# Editing a helical minibinder against a VOC domain-containing protein

The target was a VOC domain-containing protein, a member of the vicinal oxygen chelate superfamily; the sequence used may be a single domain of it. The site was a surface of strands bordered by loops, mixing hydrophobic side chains with charged and polar ones.

Target sequence: MNPVIHFEMPYEDRERMAAFYRSAFGWQTQMLGPEMGNYVLATTTETETGDRGPTQPGAINGGFYGKHPDWPAQHPSVVIGVDDIRAAMEKVSASGGQVLGEPMEIPGVGHYVSFMDPEGNRVSMLQPLPRG

The starting design was an 86-residue minibinder with three helices, of which helix 2 made most of the contacts.

Starting design: NKKEKKKKLKKRLKEFKKELKTFKKYFKKSDLSLQDLKRMFRLALMAFQNLINENDDVFDDEIDKIIDEIKKLFKEILKIIKKKSQ

A model of the two together, with the target as the first chain:
């Protein structure tokens, strides 16, 4: 069973978004500067030291990115953790999905590839680096 | 102990910088969609920022310099993304 390990959502007004999720759900945010694309790290649950992930079963953290006014399909999405990205790609294809390109290693994160599920959702999967 | 934590952080930051240079190279040549490239960029940012946040108690001048160099690399990658979107 492969869990969701990360989420992303778009924002139009970064301060309005942060205030909403803090007020309604107690989320914490860390706003990064323009040199980092104005990305926002969202903490929805406590994590263990050493990047060992959330302390609550089934909980995930995520991020918010700024909408680009000219790009379509900017909606919430998830990242699914997998044990072996090549095996997962084969399962996605065999199950009626479409893998989009080749896996790419992301520094500090792991191997990443996106796919279209049979419903037309764009989803990502990630083989994380071994935990330290 | 903080001395060992600082040593590990310096090693990890130097490795991250090297990995990020390689990532930039692949980014430049990639045929992937801008949406995917931006998400990969943001995941790398998250990993970097988490590393900093967990270790801010052991920063020194050398660590600050490496962090600045990594931030410059992220800025360069962001410029590549913007250029591809034109």
């Amino acid at each position: 069973m492969n869990p969701v390990i990360h989420f992303e959502m778009p924002y139009e007004d970064r301060e309005r978004m942060a205030a909403f999720y803090r007020s309604a759900f107690g989320w914490q945010t860390q706003m990064l500067g323009p040199e980092m694309g104005n990305y926002v790290l969202a903490t929805t649950t406590e994590t263990e030291t050493g990047d060992r992930g959330p302390t609550q079963p089934g909980a995930i953290n995520g991020g918010f990115y700024g909408k680009h006014p000219d790009w379509p399909a900017q909606h919430p999405s998830v990242v699914i953790g997998v044990d072996d990205i090549r095996a997962a790609m084969e399962k996605v294809s065999a199950s009626g999905g479409q893998v989009l390109g080749e896996p790419m290693e992301i520094p500090g994160v792991g191997h990443y590839v996106s796919f279209m599920d049979p419903e037309g959702n764009r989803v990502s999967m990630l083989q994380p680096l071994p935990r330290g | 102990n903080k001395k060992e934590k600082k040593k590990k952080l310096k090693k990890r930051l130097k490795e991250f910088k090297k990995e990020l240079k390689t990532f930039k190279k692949y980014f430049k040549k990639s045929d992937l969609s801008l949406q995917d490239l931006k998400r990969m960029f943001r995941l790398a940012l998250m990993a970097f920022q988490n590393l900093i946040n967990e270790n801010d108690d052991v920063f020194d001048d050398e660590i600050d310099k490496i962090i600045d160099e990594i931030k410059k690399l992220f800025k360069e990658i962001l410029k590549i993304i913007k250029k591809k979107s034109q």

All structures and outcomes here came from model predictions, and none from experiment. Each design added an edit to the running best and was compared with it.

## Lys75Asp

Binding-wise, the Lys75Asp variant was predicted to be unchanged. Lys75, on binder helix 3, only grazed the target's Glu35, whereas aspartate lay against it. Reversing the charge beside a glutamate might seem costly, but water may have screened the pair. The starting design remained the running best.

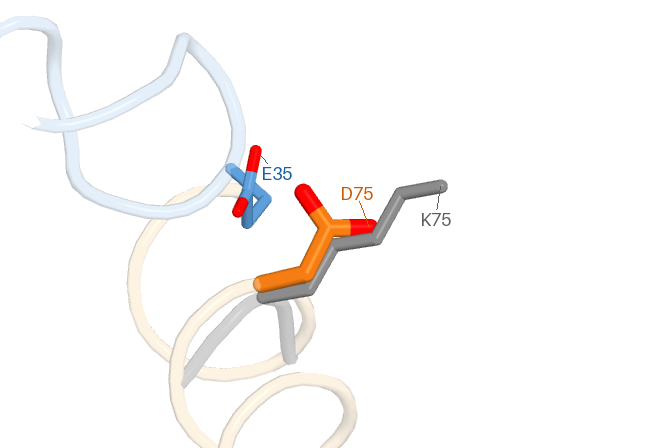
Lys75Asp beside target Glu35, with the old side chain in gray, the new one in orange and the target's residues in blue. Dashes in these pictures mark polar contacts in a single prediction; the description keeps to bonds found in a majority of the models.

## Asp36Phe

Asp36Phe probably impaired binding, and by a large margin. On helix 2, Asp36 had formed a hydrogen bond with the target's Ser114 and a salt bridge with its Arg122. Phenylalanine can do neither and needs much more room. The variant could not be placed reliably on the target, which suggests that the aspartate was an anchor. The edit was discarded.

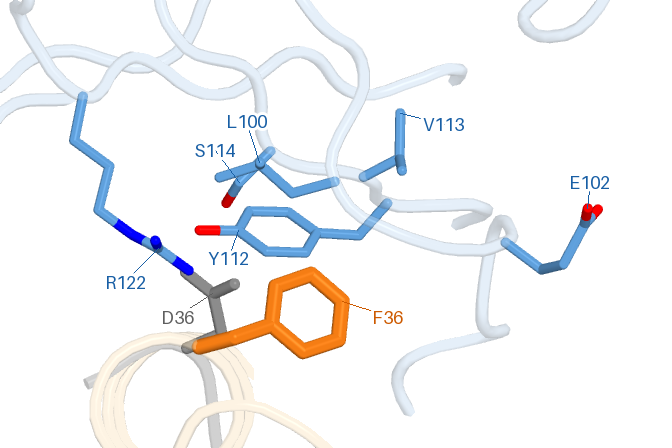
Asp36Phe with target residues including Tyr112, Ser114 and Arg122.

## Phe23Tyr

Predicted affinity after Phe23Tyr stood below that of the running best. Both rings, projecting from helix 1, rested on the target's Met104, Ile106 and Pro107, and binder Leu32 gained a contact with Met104. The contacts alone do not explain the decline, though a hydroxyl may be costly to bury against such a hydrophobic patch. Phe23 stayed.

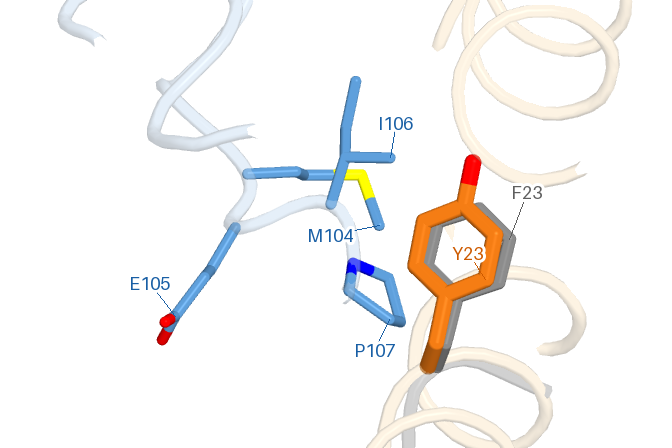
Phe23Tyr with target Met104, Glu105, Ile106 and Pro107.

## Tyr26Asn

Tyr26Asn, when compared with the running best, produced tighter predicted binding. The smaller asparagine kept this helix 1 position in touch with the target's Met104, while binder Leu45 newly reached target Leu32. Removing a bulky ring perhaps let the binder settle differently. This design became the running best.

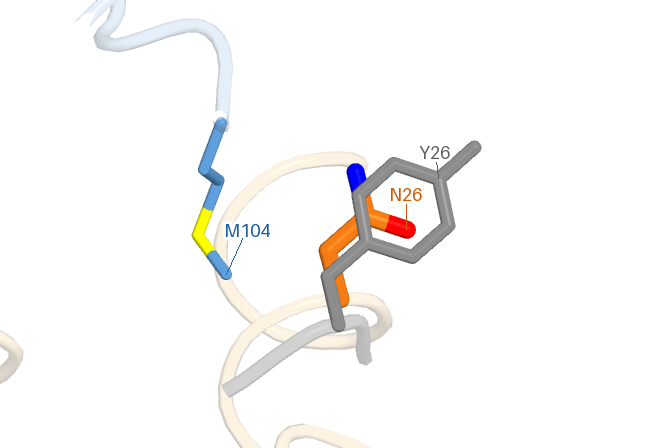
Tyr26Asn beside target Met104.

## Arg42Val

In terms of binding, the Arg42Val variant was predicted to be impaired. Arg42, in the middle of helix 2, had made a salt bridge with the target's Glu8 and lain against its Tyr39 and Tyr65. Short, uncharged valine retained only Tyr39. Binder Gln35, Leu43 and Leu45 also lost contact with target Arg122, His6 and Leu32, respectively. Arginine's charge and reach both seemed useful, and it was kept.

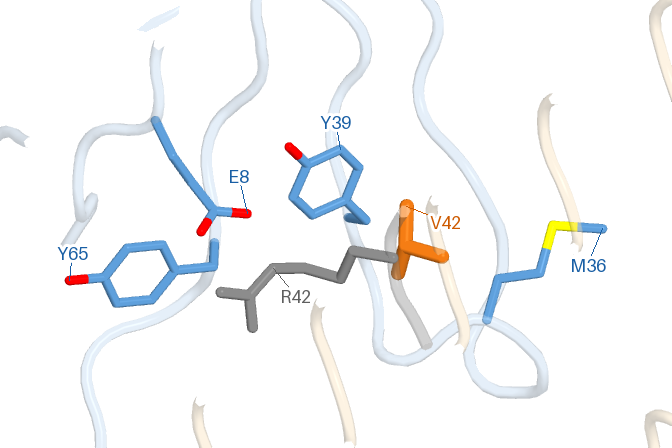
Arg42Val with target Glu8, Met36, Tyr39 and Tyr65.

## Gln49Met

Gln49Met probably made little difference to binding. Further along helix 2, glutamine had touched the target's Gln30 and Leu41. Methionine kept Leu41 but exchanged Gln30 for Leu32, and binder Leu45 picked up target Tyr39. This mixed surface apparently accepted a polar or a hydrophobic side chain of similar length. The edit was not carried forward.

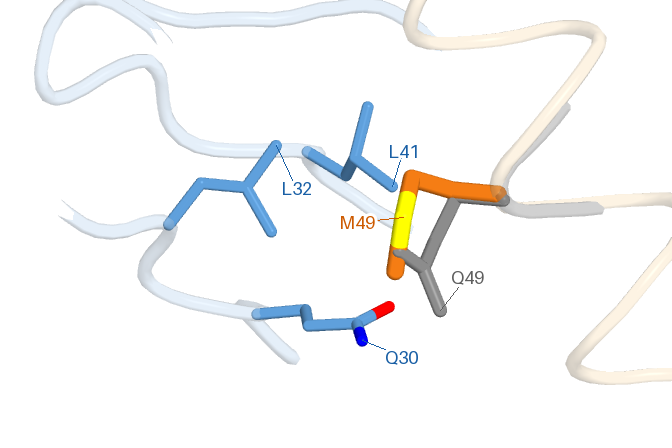
Gln49Met with target Gln30, Leu32 and Leu41.

## Ala47Gly

Computed affinity after Ala47Gly fell below that of the running best. Ala47, on helix 2, had fitted against the target's Gly108, whereas glycine merely brushed target Val109. Binder Arg39 gained a hydrogen bond to target Ser77 but lost its packing with Glu8, and binder Leu45 and Met46 parted from target Leu32 and His6. The alanine methyl may both fill a small space and steady the helix, so losing it could loosen its neighbours. Ala47 was retained.

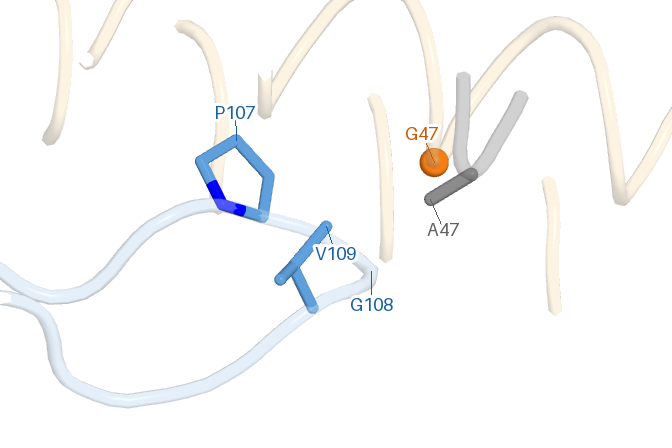
Ala47Gly with target Pro107, Gly108 and Val109.

## Leu45Ala

Set against the running best, Leu45Ala produced tighter binding in the prediction. Leucine, on helix 2, had touched the target's Leu32 and Met36; alanine touched only Met36. Elsewhere, binder Phe27 reached target Met104, and binder Lys71 shifted from target Met36 to Glu35. The smaller side chain may have given the loop carrying Met36 more room, a reminder that an extra contact need not mean a better fit. The edit joined Tyr26Asn in the running best.

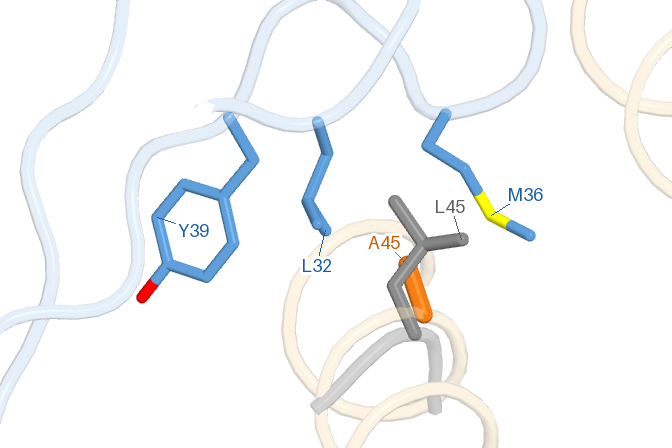
Leu45Ala with target Leu32, Met36 and Tyr39.

## Arg39Gln

Binding-wise, the Arg39Gln variant was predicted to be improved. On helix 2, arginine had formed a salt bridge with the target's Glu8 and a hydrogen bond with its Ser124, while lying against Glu8 and Tyr112. Glutamine preserved that packing and hydrogen-bonded to target Glu8, Tyr112, Arg122 and Ser124, although binder Ser33 lost its hydrogen bond to Arg122.

A neutral amide both donates and accepts hydrogen bonds, which plausibly suited a pocket holding both charges better than arginine did. This design became the running best.

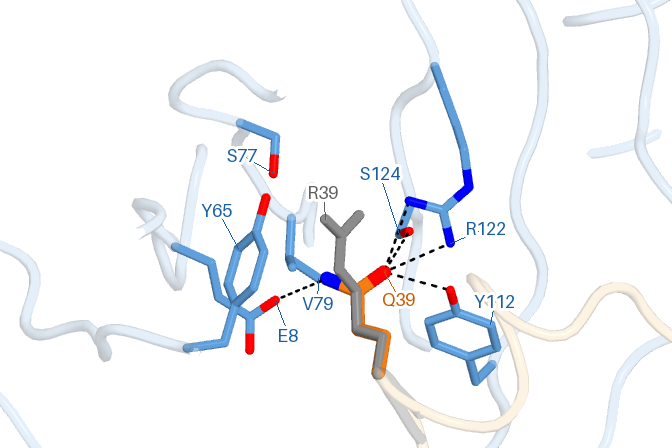
Arg39Gln with target residues including Glu8, Tyr112, Arg122 and Ser124.

## Lys38Ala

Lys38Ala probably left binding about the same. Either side chain at this helix 2 position met the target's Trp71. Binder Ile81 gained a contact with that ring as binder Gln35 lost one, and binder Glu54 stopped touching target Gly50. Lysine's length and charge appeared dispensable, but the edit offered no clear gain and was set aside.

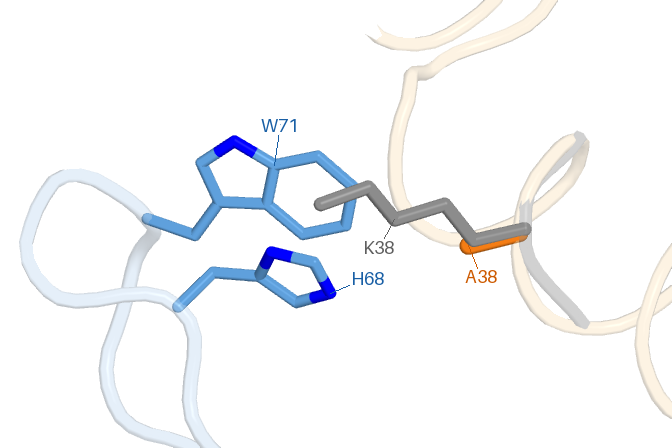
Lys38Ala with target His68 and Trp71.

## Gln35Ala

Expected affinity after Gln35Ala stood level with that of the running best. Near the start of helix 2, glutamine had rested against the target's Trp71 and Arg122. Alanine gave up Trp71 but stayed against Arg122 and hydrogen-bonded to it through the binder backbone, perhaps offsetting the loss. Gln35 stayed.

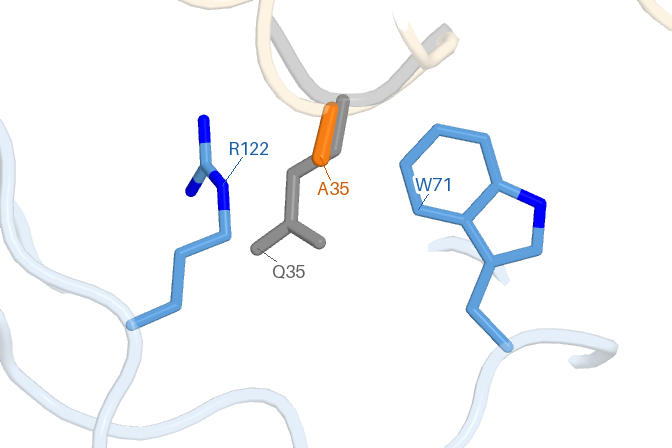
Gln35Ala with target Trp71 and Arg122.

## Leu78Lys

Leu78Lys, compared with the running best, produced roughly equivalent predicted binding. Leucine, on helix 3, had touched the target's Gly37; lysine instead made a hydrogen bond to the backbone of target Pro34. One modest loop contact seemed to substitute for another, and the running best did not change.

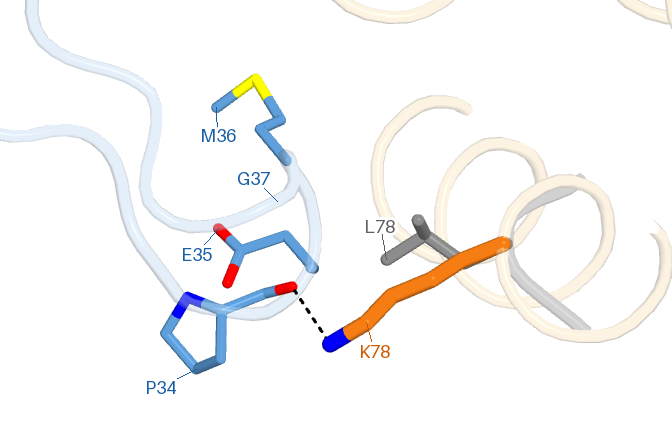
Leu78Lys beside the target loop from Pro34 to Gly37.

## Leu34Ile

As for binding, the Leu34Ile variant was predicted to be unchanged. Both isomers, at the beginning of helix 2, lay against the target's Trp71, and binder Glu54 lost its contact with target Gly50. The tryptophan seemed indifferent to where the side chain branched. Leu34 was kept.

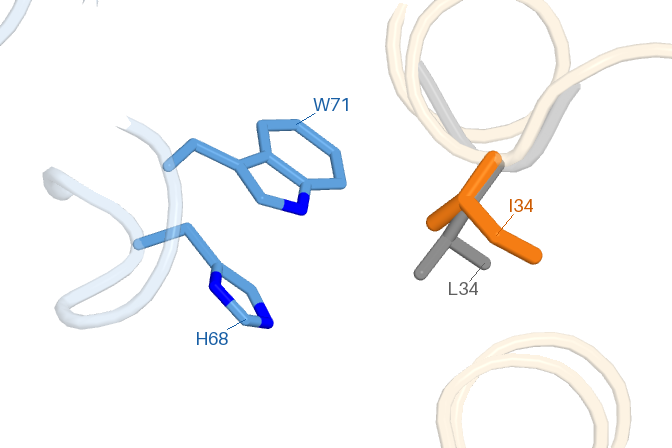
Leu34Ile with target His68 and Trp71.

## Glu54His

Glu54His probably had no real effect on binding. At the far end of helix 2, glutamate had touched the target's Gly50 and hydrogen-bonded to the backbone of its Asp51, which brought like charges close together. Histidine made no lasting contact with the target. Relief from repulsion may have balanced the lost interactions. The edit was not adopted.

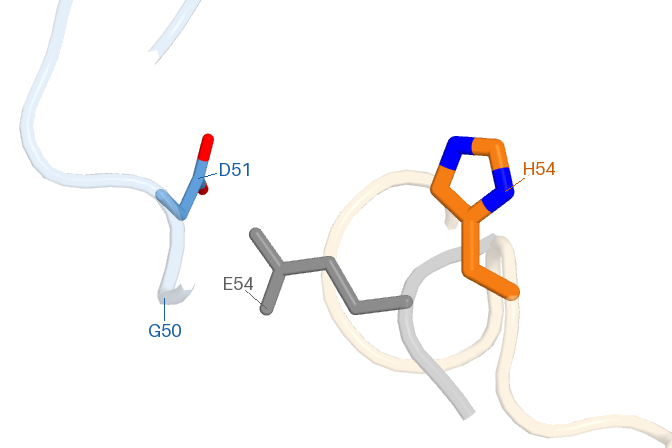
Glu54His with target Gly50 and Asp51.

## Lys71Tyr

Modelled affinity after Lys71Tyr stood level with that of the running best. Lysine, on helix 3, had touched the target's Glu35, and tyrosine reached both Glu35 and Met36. The added contact evidently counted for little, and Lys71 stayed.

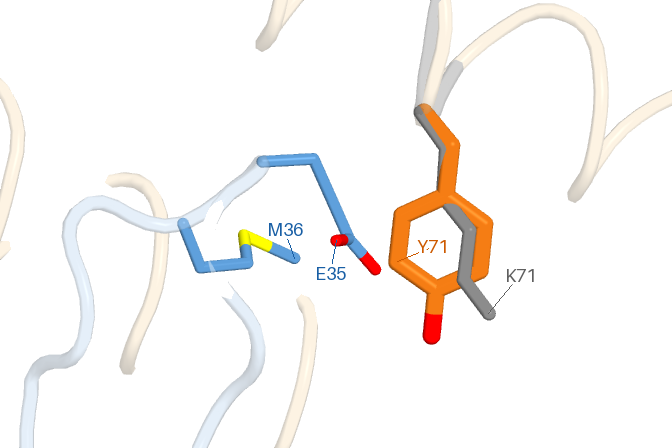
Lys71Tyr with target Glu35 and Met36.

## Lys71Leu

Lys71Leu, when compared with the running best, produced equivalent predicted binding. Like tyrosine, leucine added target Met36 to the existing Glu35 contact. Charged, aromatic and aliphatic side chains thus fared alike, suggesting a permissive position at the edge of the interface. This edit was also left out.

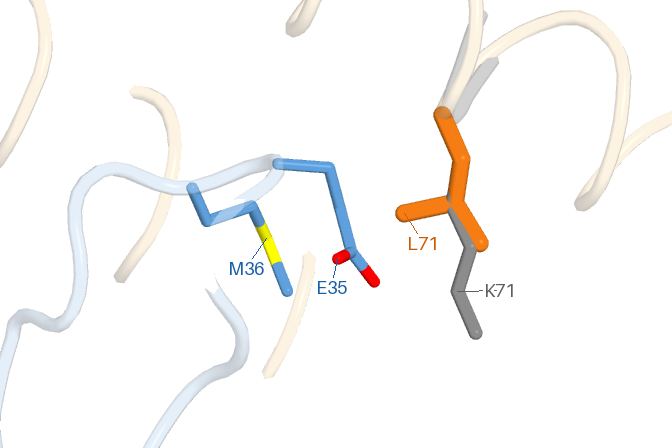
Lys71Leu with target Glu35 and Met36.

## The final design

The best design overall carried Tyr26Asn/Leu45Ala/Arg39Gln. Its predicted binding was far better than that of the starting design, and its interface was modelled with confidence.

Final design: NKKEKKKKLKKRLKEFKKELKTFKKNFKKSDLSLQDLKQMFRLAAMAFQNLINENDDVFDDEIDKIIDEIKKLFKEILKIIKKKSQ

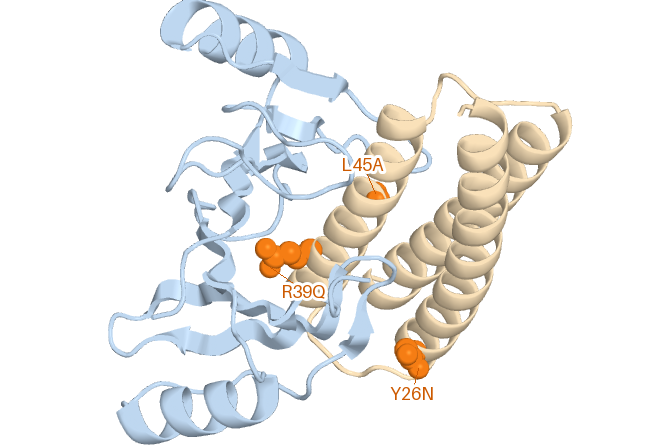
The whole final complex, with the target in pale blue, the binder in pale orange and the side chains that differ from the start as orange spheres.

## What this target wants from a binder

The predictions favored a polar core on binder helix 2: aspartate at 36 for target Ser114 and Arg122, glutamine at 39 among target Glu8, Tyr112, Arg122 and Ser124, and arginine at 42 for target Glu8, Tyr39 and Tyr65.

Around that core, they favored phenylalanine at binder position 23 against target Met104, Ile106 and Pro107, and modest side chains nearby: asparagine at 26 beside target Met104, alanine at 45 beside target Met36, and alanine at 47 against target Gly108. Binder Met40, Phe41, Leu43, Met46 and Phe48 supplied further hydrophobic contacts but were never edited, so their preferences remain unknown. Binder positions 34, 35, 38, 49, 54, 71, 75 and 78 tolerated the substitutions tried without clear gain.

The predictions argued most strongly against an aromatic replacement for binder Asp36. They also disfavored a short hydrophobic residue at 42, a hydroxyl on the ring at 23 and glycine at 47.